Antibody Fv design against PBS lyase

The target is PBS lyase from Calothrix sp. 336/3, possibly a single domain of it: MALSNESDENLSRRAIQSKEDAMEAWQKWLSWGENDKVGAALIDKIASFGLGDPEIIEFLEGRTTSGIPMIRLAASDALTRLAAQGDVLAIAASQRCQKHHRL

The starting Fv, with heavy (HC) and light (LC) chains each numbered sequentially: VH: EVQLQQSGTVLARPGASVKMSCKASGYTFGDYPIHWVKQRPGQGLEWIGTIGIGLPLTSYNQKFKGKAKLTAVTSASTAYMEVSSLTNEDSAVYYCTRRQQRNGVARVYWGQGTSVTVSS VL: DVLMTQTPLSLPVSLGDQASISCRSSQSLLDDDGDNSLEWYLQKPGQSPKLLIYKASNRNSGVPDRFSGSGSGTDFTLKISRVEAEDLGVYYCFQSKENPTFGGGTKLEIK

Modelled complex:
Amino acid sequence: MALSNESDENLSRRAIQSKEDAMEAWQKWLSWGENDKVGAALIDKIASFGLGDPEIIEFLEGRTTSGIPMIRLAASDALTRLAAQGDVLAIAASQRCQKHHRL
Amino acid sequence: EVQLQQSGTVLARPGASVKMSCKASGYTFGDYPIHWVKQRPGQGLEWIGTIGIGLPLTSYNQKFKGKAKLTAVTSASTAYMEVSSLTNEDSAVYYCTRRQQRNGVARVYWGQGTSVTVSS
Amino acid sequence: DVLMTQTPLSLPVSLGDQASISCRSSQSLLDDDGDNSLEWYLQKPGQSPKLLIYKASNRNSGVPDRFSGSGSGTDFTLKISRVEAEDLGVYYCFQSKENPTFGGGTKLEIK
Repeated sequence: MALSNESDENLSRRAIQSKEDAMEAWQKWLSWGENDKVGAALIDKIASFGLGDPEIIEFLEGRTTSGIPMIRLAASDALTRLAAQGDVLAIAASQRCQKHHRL
Repeated sequence: EVQLQQSGTVLARPGASVKMSCKASGYTFGDYPIHWVKQRPGQGLEWIGTIGIGLPLTSYNQKFKGKAKLTAVTSASTAYMEVSSLTNEDSAVYYCTRRQQRNGVARVYWGQGTSVTVSS
Repeated sequence: DVLMTQTPLSLPVSLGDQASISCRSSQSLLDDDGDNSLEWYLQKPGQSPKLLIYKASNRNSGVPDRFSGSGSGTDFTLKISRVEAEDLGVYYCFQSKENPTFGGGTKLEIK
């Protein structure tokens, strides 16, 4: 809930134990973060809670068109991994992203 | 380039609600949150809250919880703020702002402001 | 909340004078990287605020070198070495170490 500027270093070392923790860290990075590698790692962490979670799948799909290259790549890779685990929504999202990319 | 275009001046009665908009262009809307700031006539700046795009995570200044409600429509690249139960204390210019701090460069973009006047 | 106290509230000057504005925070604004989460803004009449200084001392792109920011932790200063007409307006400090708060403002105006 709090919107405090936490350094990129602290965000990268944060103990993230839940979807809510990951979302809070992402919001802080999105608001104040400077290091795109940290942002990409948070995408991976959010994705680790994504199996069977339509909200996370939709979030990841939205990030595949980010203007930030490392975020686009992390989101696309995360959807691919979730699809490989059999998540039906991730499979569909991954297919849509492949079509968009080829355009 | 990056622009935040806010909705027009509002004249309102006490007790009513107002919903104002902030349309973003020149960047991918989901890449940055939208912050909202209040400025009463002749007074300083006050952070109202911040809405993250893509995940439903909104942070509020405790003073504005229940007073302000932040929403966004990603397909329209537009953020909204609704201010309820209006009183004279809500008469202000309201700004939306977006910031970027990448590679040691800070860029802060402000909308032009929405003026709200609450009169009896 | 972090309280940001600016002094003076009004700073009358003549063009060409040096101006100095103080901002004190109720808590340290230093992060673990040694950066201060402190910014300075100028708001001219009828305009939205403009970023001058970030991380306490870094000038934003296009800001003249007559502006300088200094300080660390809880005590910060903005200096203008030679005030010009375009520098008049209200200056705000801003912190983001916690939920964002602004200082009360300092009006730089002609004597």

All the structures and binding effects described here are predicted by computation, and none has been measured.

1. What happens when the starting design takes the swaps HC D31S/LC D33S/LC F94D? The mutant is predicted to bind far more weakly, and the starting design remains the current lead. HC D31, in CDR-H1, normally forms a salt bridge with target R63, hydrogen-bonds to S66 and the G67 backbone, and rests against S66 and I68. LC D33 in CDR-L1 only grazes target S7 and E9, as LC F94 in CDR-L3 does W32. The mutant cannot be placed reliably on the target, so its contacts are unknown. Serine lacks the charge for the salt bridge, and aspartate is a drastic substitute for an aromatic ring, but we cannot assign the loss to any one swap.

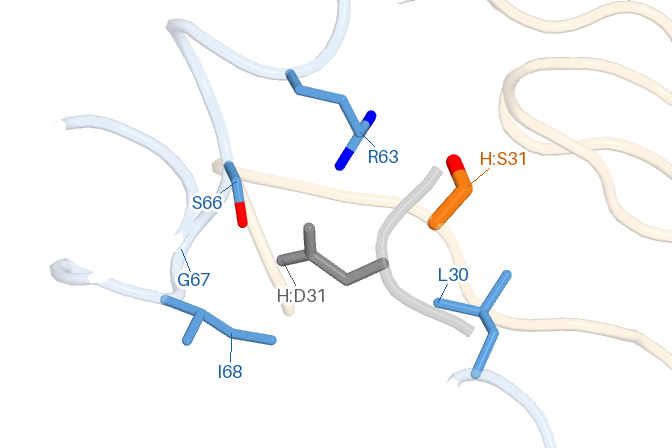
HC D31S, with the mutant laid onto the earlier pose near target R63, S66, G67 and I68; in close-ups the old side chain is gray, the new one orange and target residues blue. In every panel, a dashed line is a polar contact in that particular model; some don't hold up in repeat predictions, and the text doesn't count them.

2. What does HC G54Y do in CDR-H2? Predicted binding is essentially unchanged, so the current lead stands. The glycine hardly reaches target F59, whereas the tyrosine lies against F59, G62 and R63. Nearby, HC L55 picks up target I46 and the HC L57 backbone gains a hydrogen bond to Q27, while HC P56 loses its packing with E55. There appears to be room for a ring here, but added contact need not bring a net gain.

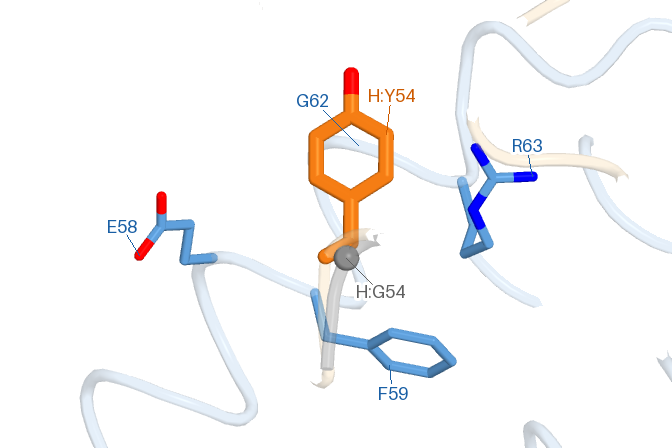
HC G54Y beside target E58, F59, G62 and R63.

3. How does a tyrosine fare in CDR-H1, as HC G30Y? This swap is expected to hurt and is dropped. Where glycine only brushes target L30 and R63, tyrosine leans on G62 and R63 and hydrogen-bonds to T65 and the G62 backbone. The HC I53 backbone also gains a bond to R63. However, HC D31 loses its salt bridge with that arginine, and HC P56 leaves target E55. The ring plausibly disturbs a charge pair worth more than the contacts it adds.

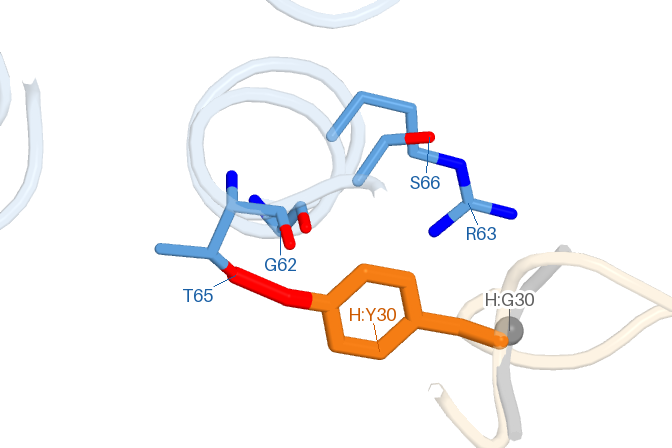
HC G30Y with target G62, R63, T65 and S66.

4. What follows from LC S37Y, in CDR-L1? Predicted binding is improved, and this mutant becomes the current lead. Serine scarcely meets target N5, but the longer tyrosine packs against it and hydrogen-bonds to the S7 backbone. LC D33 gains a hydrogen bond to S7 too, and LC N99 settles against target A2, although HC R102 gives up its salt bridge with D36. The larger side chain seems to fill a gap beside the target's N-terminal loop, helping the light chain hold that segment.

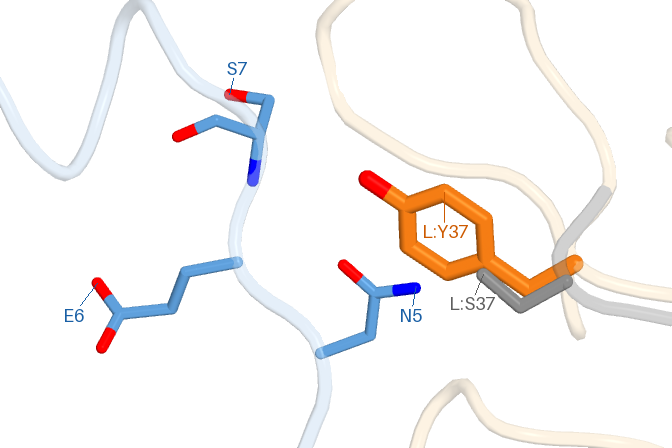
LC S37Y next to target N5, E6 and S7.

5. What do we get from HC D31Y/LC D31G/LC S96T? The combination is predicted to be strongly deleterious and is set aside. HC Y31 still touches target R63 and hydrogen-bonds to T65 and the G62 backbone, but the aspartate's salt bridge and its hold on S66, G67 and I68 are gone. LC G31 loses a faint contact with target S7. In CDR-L3, LC S96 had bonded to target N5, including backbone to backbone; threonine keeps the contact with W32 but bonds through its backbone to K28 instead. The whole pose shifts, with HC H35 gaining target S31 and W32 while HC T50 loses L3. Releasing both the R63 salt bridge and N5 could explain this, though the swaps are not separated.

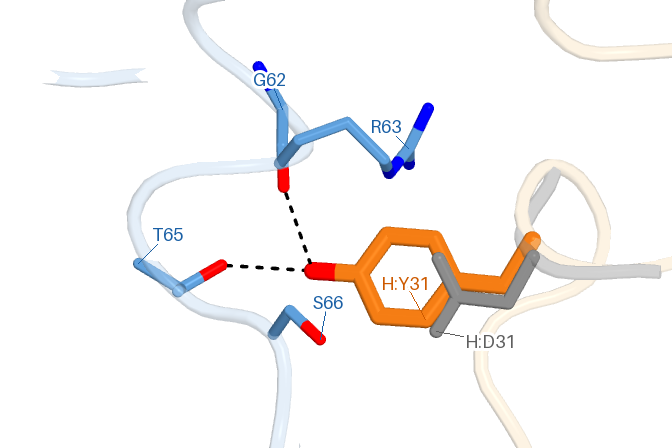
HC D31Y near target G62, R63, T65 and S66, with the old binder laid onto the new pose.

6. How does the current lead respond to HC P33V/L55F/A106K, one swap in each heavy-chain CDR? The mutant is predicted to bind more tightly and takes over as the current lead. Valine at HC 33 sits against target L30 and S31, just as proline did. Phenylalanine at HC 55 keeps the leucine's contacts with target M23 and F59 and extends to E55. At HC 106, where alanine had no lasting contact, lysine forms a salt bridge with target E34. HC H35 also gains target W32, and HC Q101 and R102 bond to the target backbone at L30 and G33, respectively. A broader ring on a largely hydrophobic patch and a cation beside a glutamate both make chemical sense, but the credit belongs to the set.

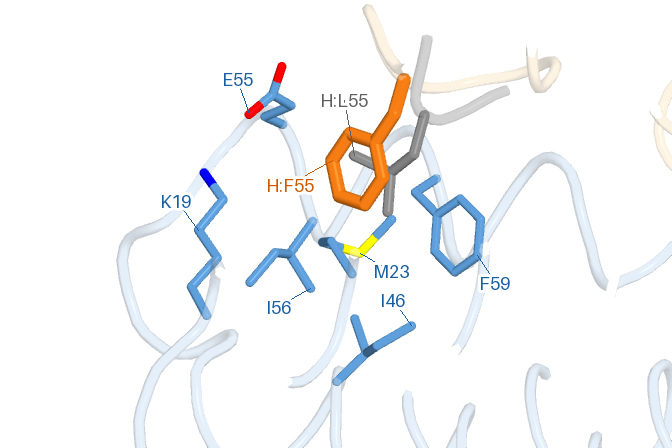
HC L55F among target K19, M23, I46, E55, I56 and F59.

7. What does HC G54Y do now that its neighbor is phenylalanine? The swap is predicted to be neutral once more, and glycine stays. The tyrosine replaces a slight touch on target F59 with packing against G62 and R63, while the HC G30 backbone loses its hydrogen bond to R63. These changes may simply cancel.

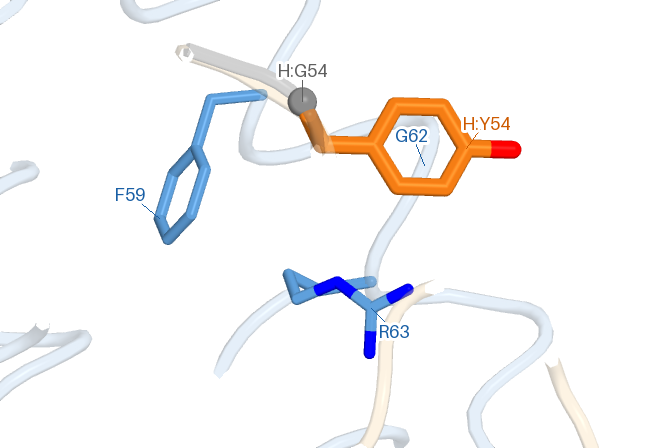
HC G54Y alongside target F59, G62 and R63.

8. What is the effect of HC D31S/V33F/G54N? Predicted binding is sharply reduced, and the current lead is kept. No dependable bound arrangement emerges, so we can reason only from the old contacts. Serine at HC 31 again removes the charge facing target R63. Phenylalanine at HC 33 may be too large where valine already meets target L30 and S31, and asparagine at HC 54 replaces a flexible glycine that only skims F59. The recurrence of HC D31S makes it a suspect, but it is never tested alone.

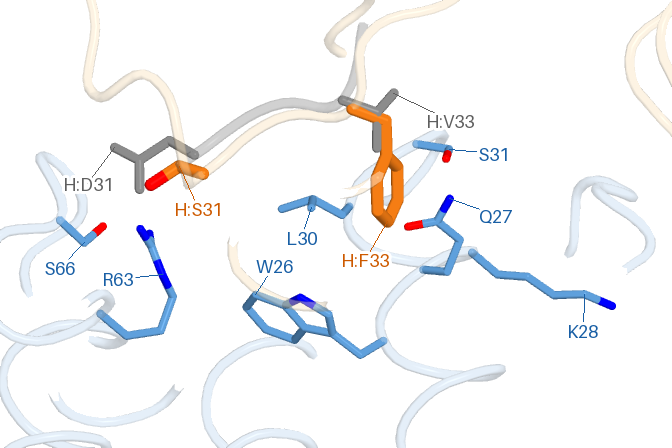
HC D31S/V33F near target Q27, L30, S31, R63 and S66, with the mutant laid onto the earlier pose.

9. Where does HC T50S/HC S59K/LC D33S leave us? These swaps are predicted to be damaging and are not carried forward. In CDR-H2, serine at HC 50 lacks the threonine's methyl group and keeps only a marginal contact with target L3. Lysine at HC 59 lies along target A2 and L3 but forfeits the serine's hydrogen bond to the M1 backbone. LC S33 avoids the aspartate's like-charge approach to target E9, yet also loses the bond to S7. Contacts of HC H35 with target W32, HC L57 with M1 and HC Q101 with the L30 backbone disappear as well. Together, the swaps probably loosen the grip on the target's N-terminus.

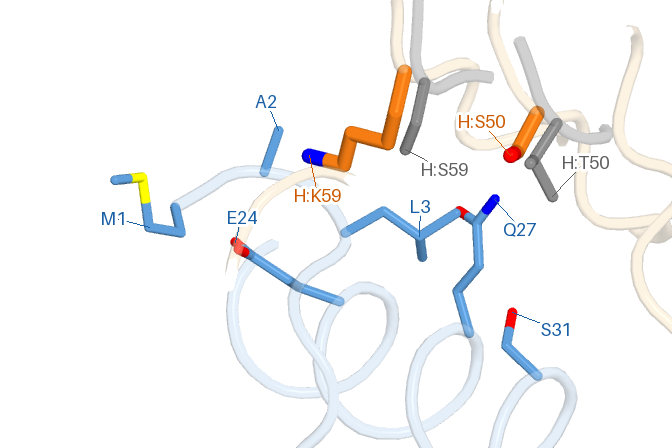
HC T50S/S59K with target M1, A2, L3, E24, Q27 and S31.

10. What comes of HC P56G, in CDR-H2? The swap is predicted to be beneficial, giving a new current lead. Proline makes only a glancing contact with target E55, and glycine makes no stable contact at all. The visible gain is next door, where HC F55 now reaches target W26. Removing the proline's backbone constraint may let that ring settle more fully into its hydrophobic patch.

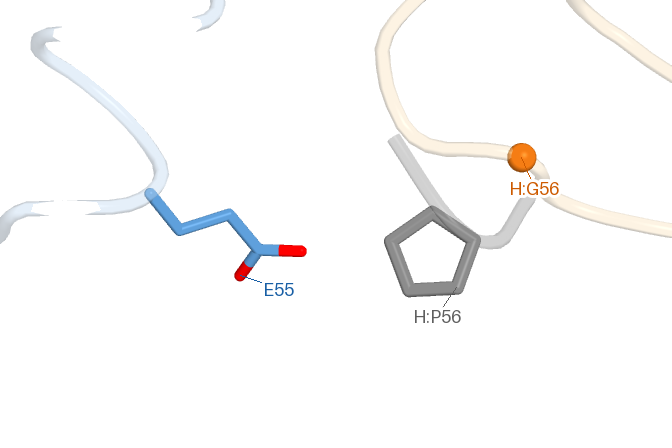
HC P56G near target E55.

11. How does HC Y32M/L57R/T58D play out? It is expected to hurt badly, so the current lead holds. HC Y32 in CDR-H1 and HC T58 in CDR-H2 have only light contacts, with target L30 and M1 respectively. HC L57 does more, nestling against target M1, M23 and Q27 and bonding to Q27 through its backbone. The mutant's position on the target is too uncertain to read new contacts from it. A charged arginine may suit those methionines poorly, though the other swaps could equally disturb the shape of the loops.

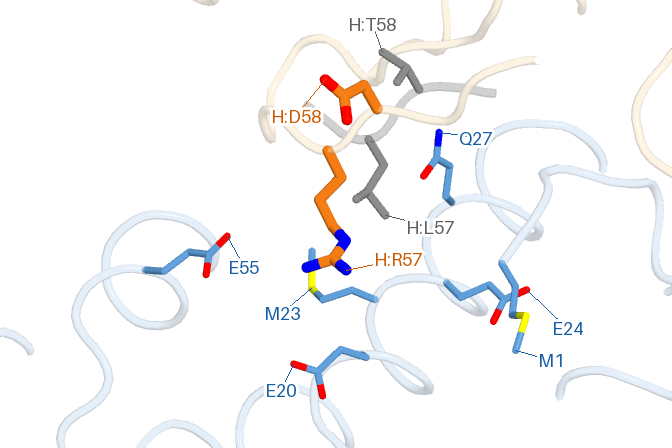
HC L57R/T58D with target M1, E20, M23, E24, Q27 and E55.

12. Does removing a charge from CDR-L1 with LC D31N matter? The swap is predicted to be tolerated, without a clear gain, and is not adopted. Aspartate grazes target S7, and asparagine grazes N5 and S7. LC D33 trades its hydrogen bond to S7 for packing and no longer crowds E9, while the LC S96 backbone gains a bond to N5. HC K106 loses its salt bridge with target E34. The position looks peripheral, and that salt bridge may be dispensable.

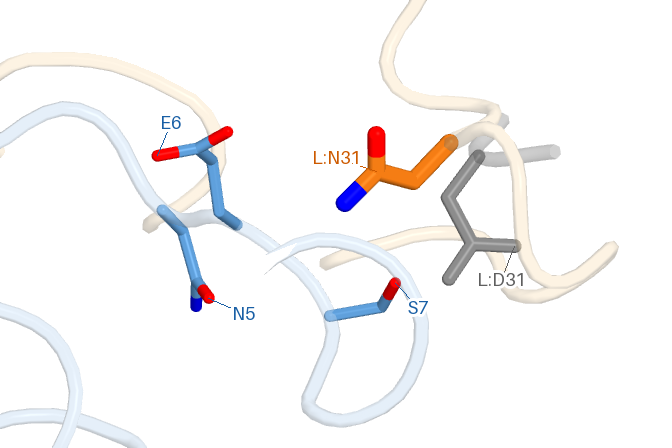
LC D31N beside target N5, E6 and S7.

13. What about adding a charge to CDR-H3 with HC Q101E? Predicted binding is about the same, and glutamine is retained. Both side chains rest against target W32, but glutamate cannot donate the amide's hydrogen bonds to the S31 and G33 backbone, and it brings a like charge near E34. HC R102 loses its bonds to the W29 and G33 backbone, and HC K106 its salt bridge, while HC N103 gains a backbone-to-backbone bond with target E34. The contacts do not really explain why so many losses cost so little.

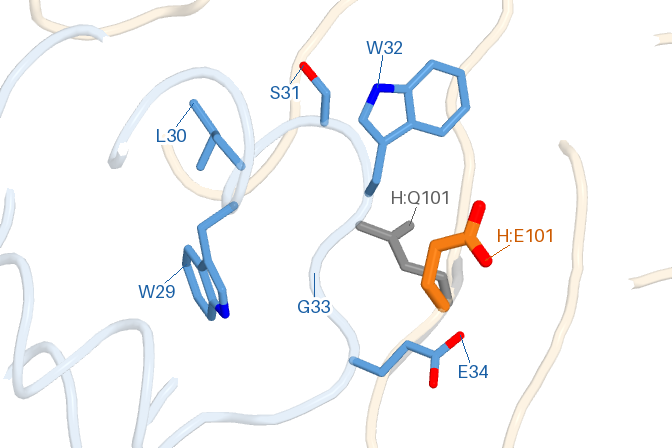
HC Q101E among target W29, L30, S31, W32, G33 and E34.

14. What results from HC T50I/HC I53L/LC S96I? This mutant is predicted to bind much more weakly and is discarded. Isoleucine at HC 50 preserves the contact with target L3, and HC 53 stays marginal, with leucine brushing W26 as well as L30. Isoleucine at LC 96 still meets target W32 and bonds to it through the backbone, but the serine's bonds to N5 are lost. HC H35 and R99 both let go of target W32, and HC D31 of I68, though LC N99 gains a backbone-to-backbone bond with L3. As with the earlier threonine, a branched side chain at LC 96 may fit poorly between N5 and W32, but neither swap is isolated.

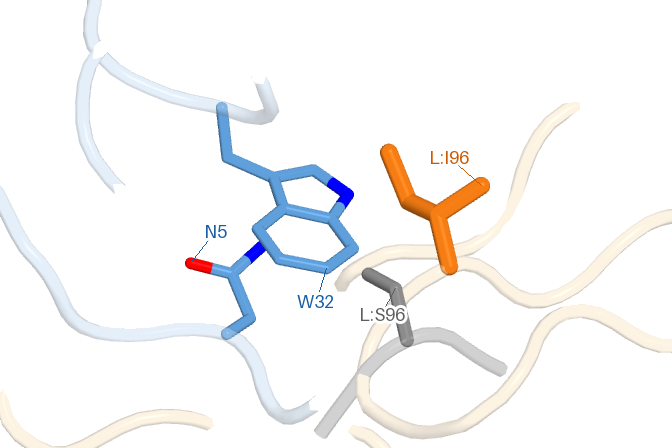
LC S96I with target N5 and W32.

15. What happens when LC Y37L replaces the aromatic ring with an aliphatic side chain? The swap is predicted to be neutral, so the current lead keeps its tyrosine. Leucine maintains the packing against target N5 but loses the hydrogen bond to the S7 backbone. In CDR-H3, HC N103 gains bonds to target E34 and D36, while HC R102 loses those to the W29 and G33 backbone and HC K106 its salt bridge. Since tyrosine outperforms serine and leucine matches tyrosine, bulk against N5 probably matters more than the hydroxyl.

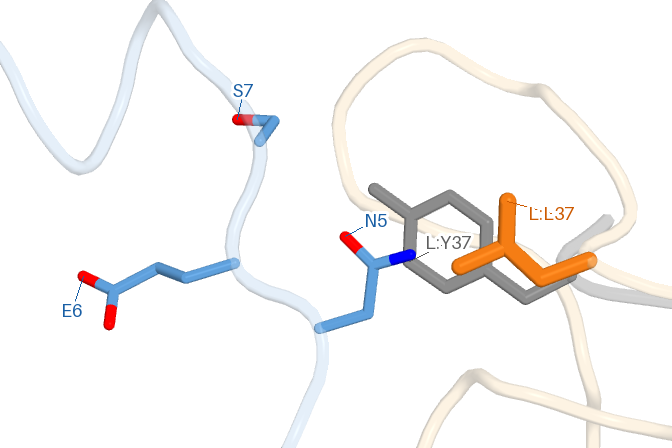
LC Y37L next to target N5, E6 and S7.

The best design overall is the tenth mutant, which carries HC P33V/L55F/P56G/A106K and LC S37Y. It has a confidently modelled interface and is predicted to bind far more tightly than the starting Fv: VH: EVQLQQSGTVLARPGASVKMSCKASGYTFGDYVIHWVKQRPGQGLEWIGTIGIGFGLTSYNQKFKGKAKLTAVTSASTAYMEVSSLTNEDSAVYYCTRRQQRNGVKRVYWGQGTSVTVSS VL: DVLMTQTPLSLPVSLGDQASISCRSSQSLLDDDGDNYLEWYLQKPGQSPKLLIYKASNRNSGVPDRFSGSGSGTDFTLKISRVEAEDLGVYYCFQSKENPTFGGGTKLEIK

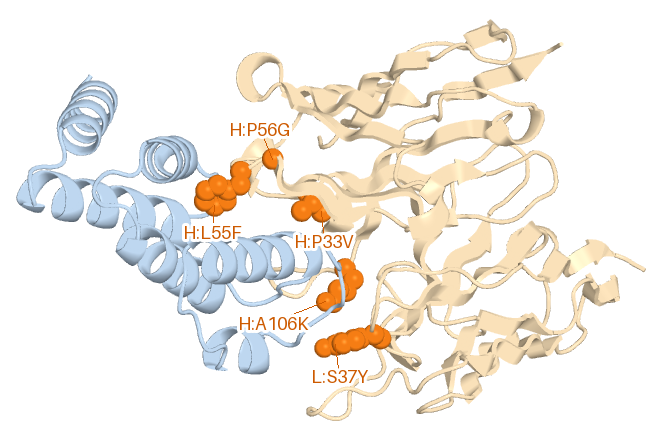
The whole final complex, with the target in pale blue, the binder in pale orange and side chains that differ from the start as orange spheres.

So what does this target want from a binder? Around target R63 and S66 to I68, the predictions favor aspartate at HC 31 with glycine beside it at HC 30. On the patch formed by target M23, W26, I46 and F59, they favor a large hydrophobic residue such as phenylalanine at HC 55, followed by a flexible glycine. Leucine at HC 57 covers target M1, M23 and Q27, and a compact valine at HC 33 fits against L30 and S31.

Target W32 is surrounded by HC H35, R99 and Q101 and LC S96 and P100, an arrangement the predictions favor preserving. For the target's N-terminal loop, they favor tyrosine or leucine at LC 37 and a small serine at LC 96 beside N5, with HC W47 and T50 against L3 and HC S59 bonding to M1. LC K55 and HC K106 complement target E34, although the HC K106 salt bridge can be lost at little predicted cost.

The clearest thing to avoid is bulk at HC 30 that disrupts the salt bridge to target R63. On the weaker evidence of combined swaps, the predictions also disfavor replacing HC D31, placing a branched residue at LC 96, introducing charges at HC 57 and 58, and trimming the contacts with the target's N-terminus. A tyrosine at HC 54 adds contact but no predicted benefit.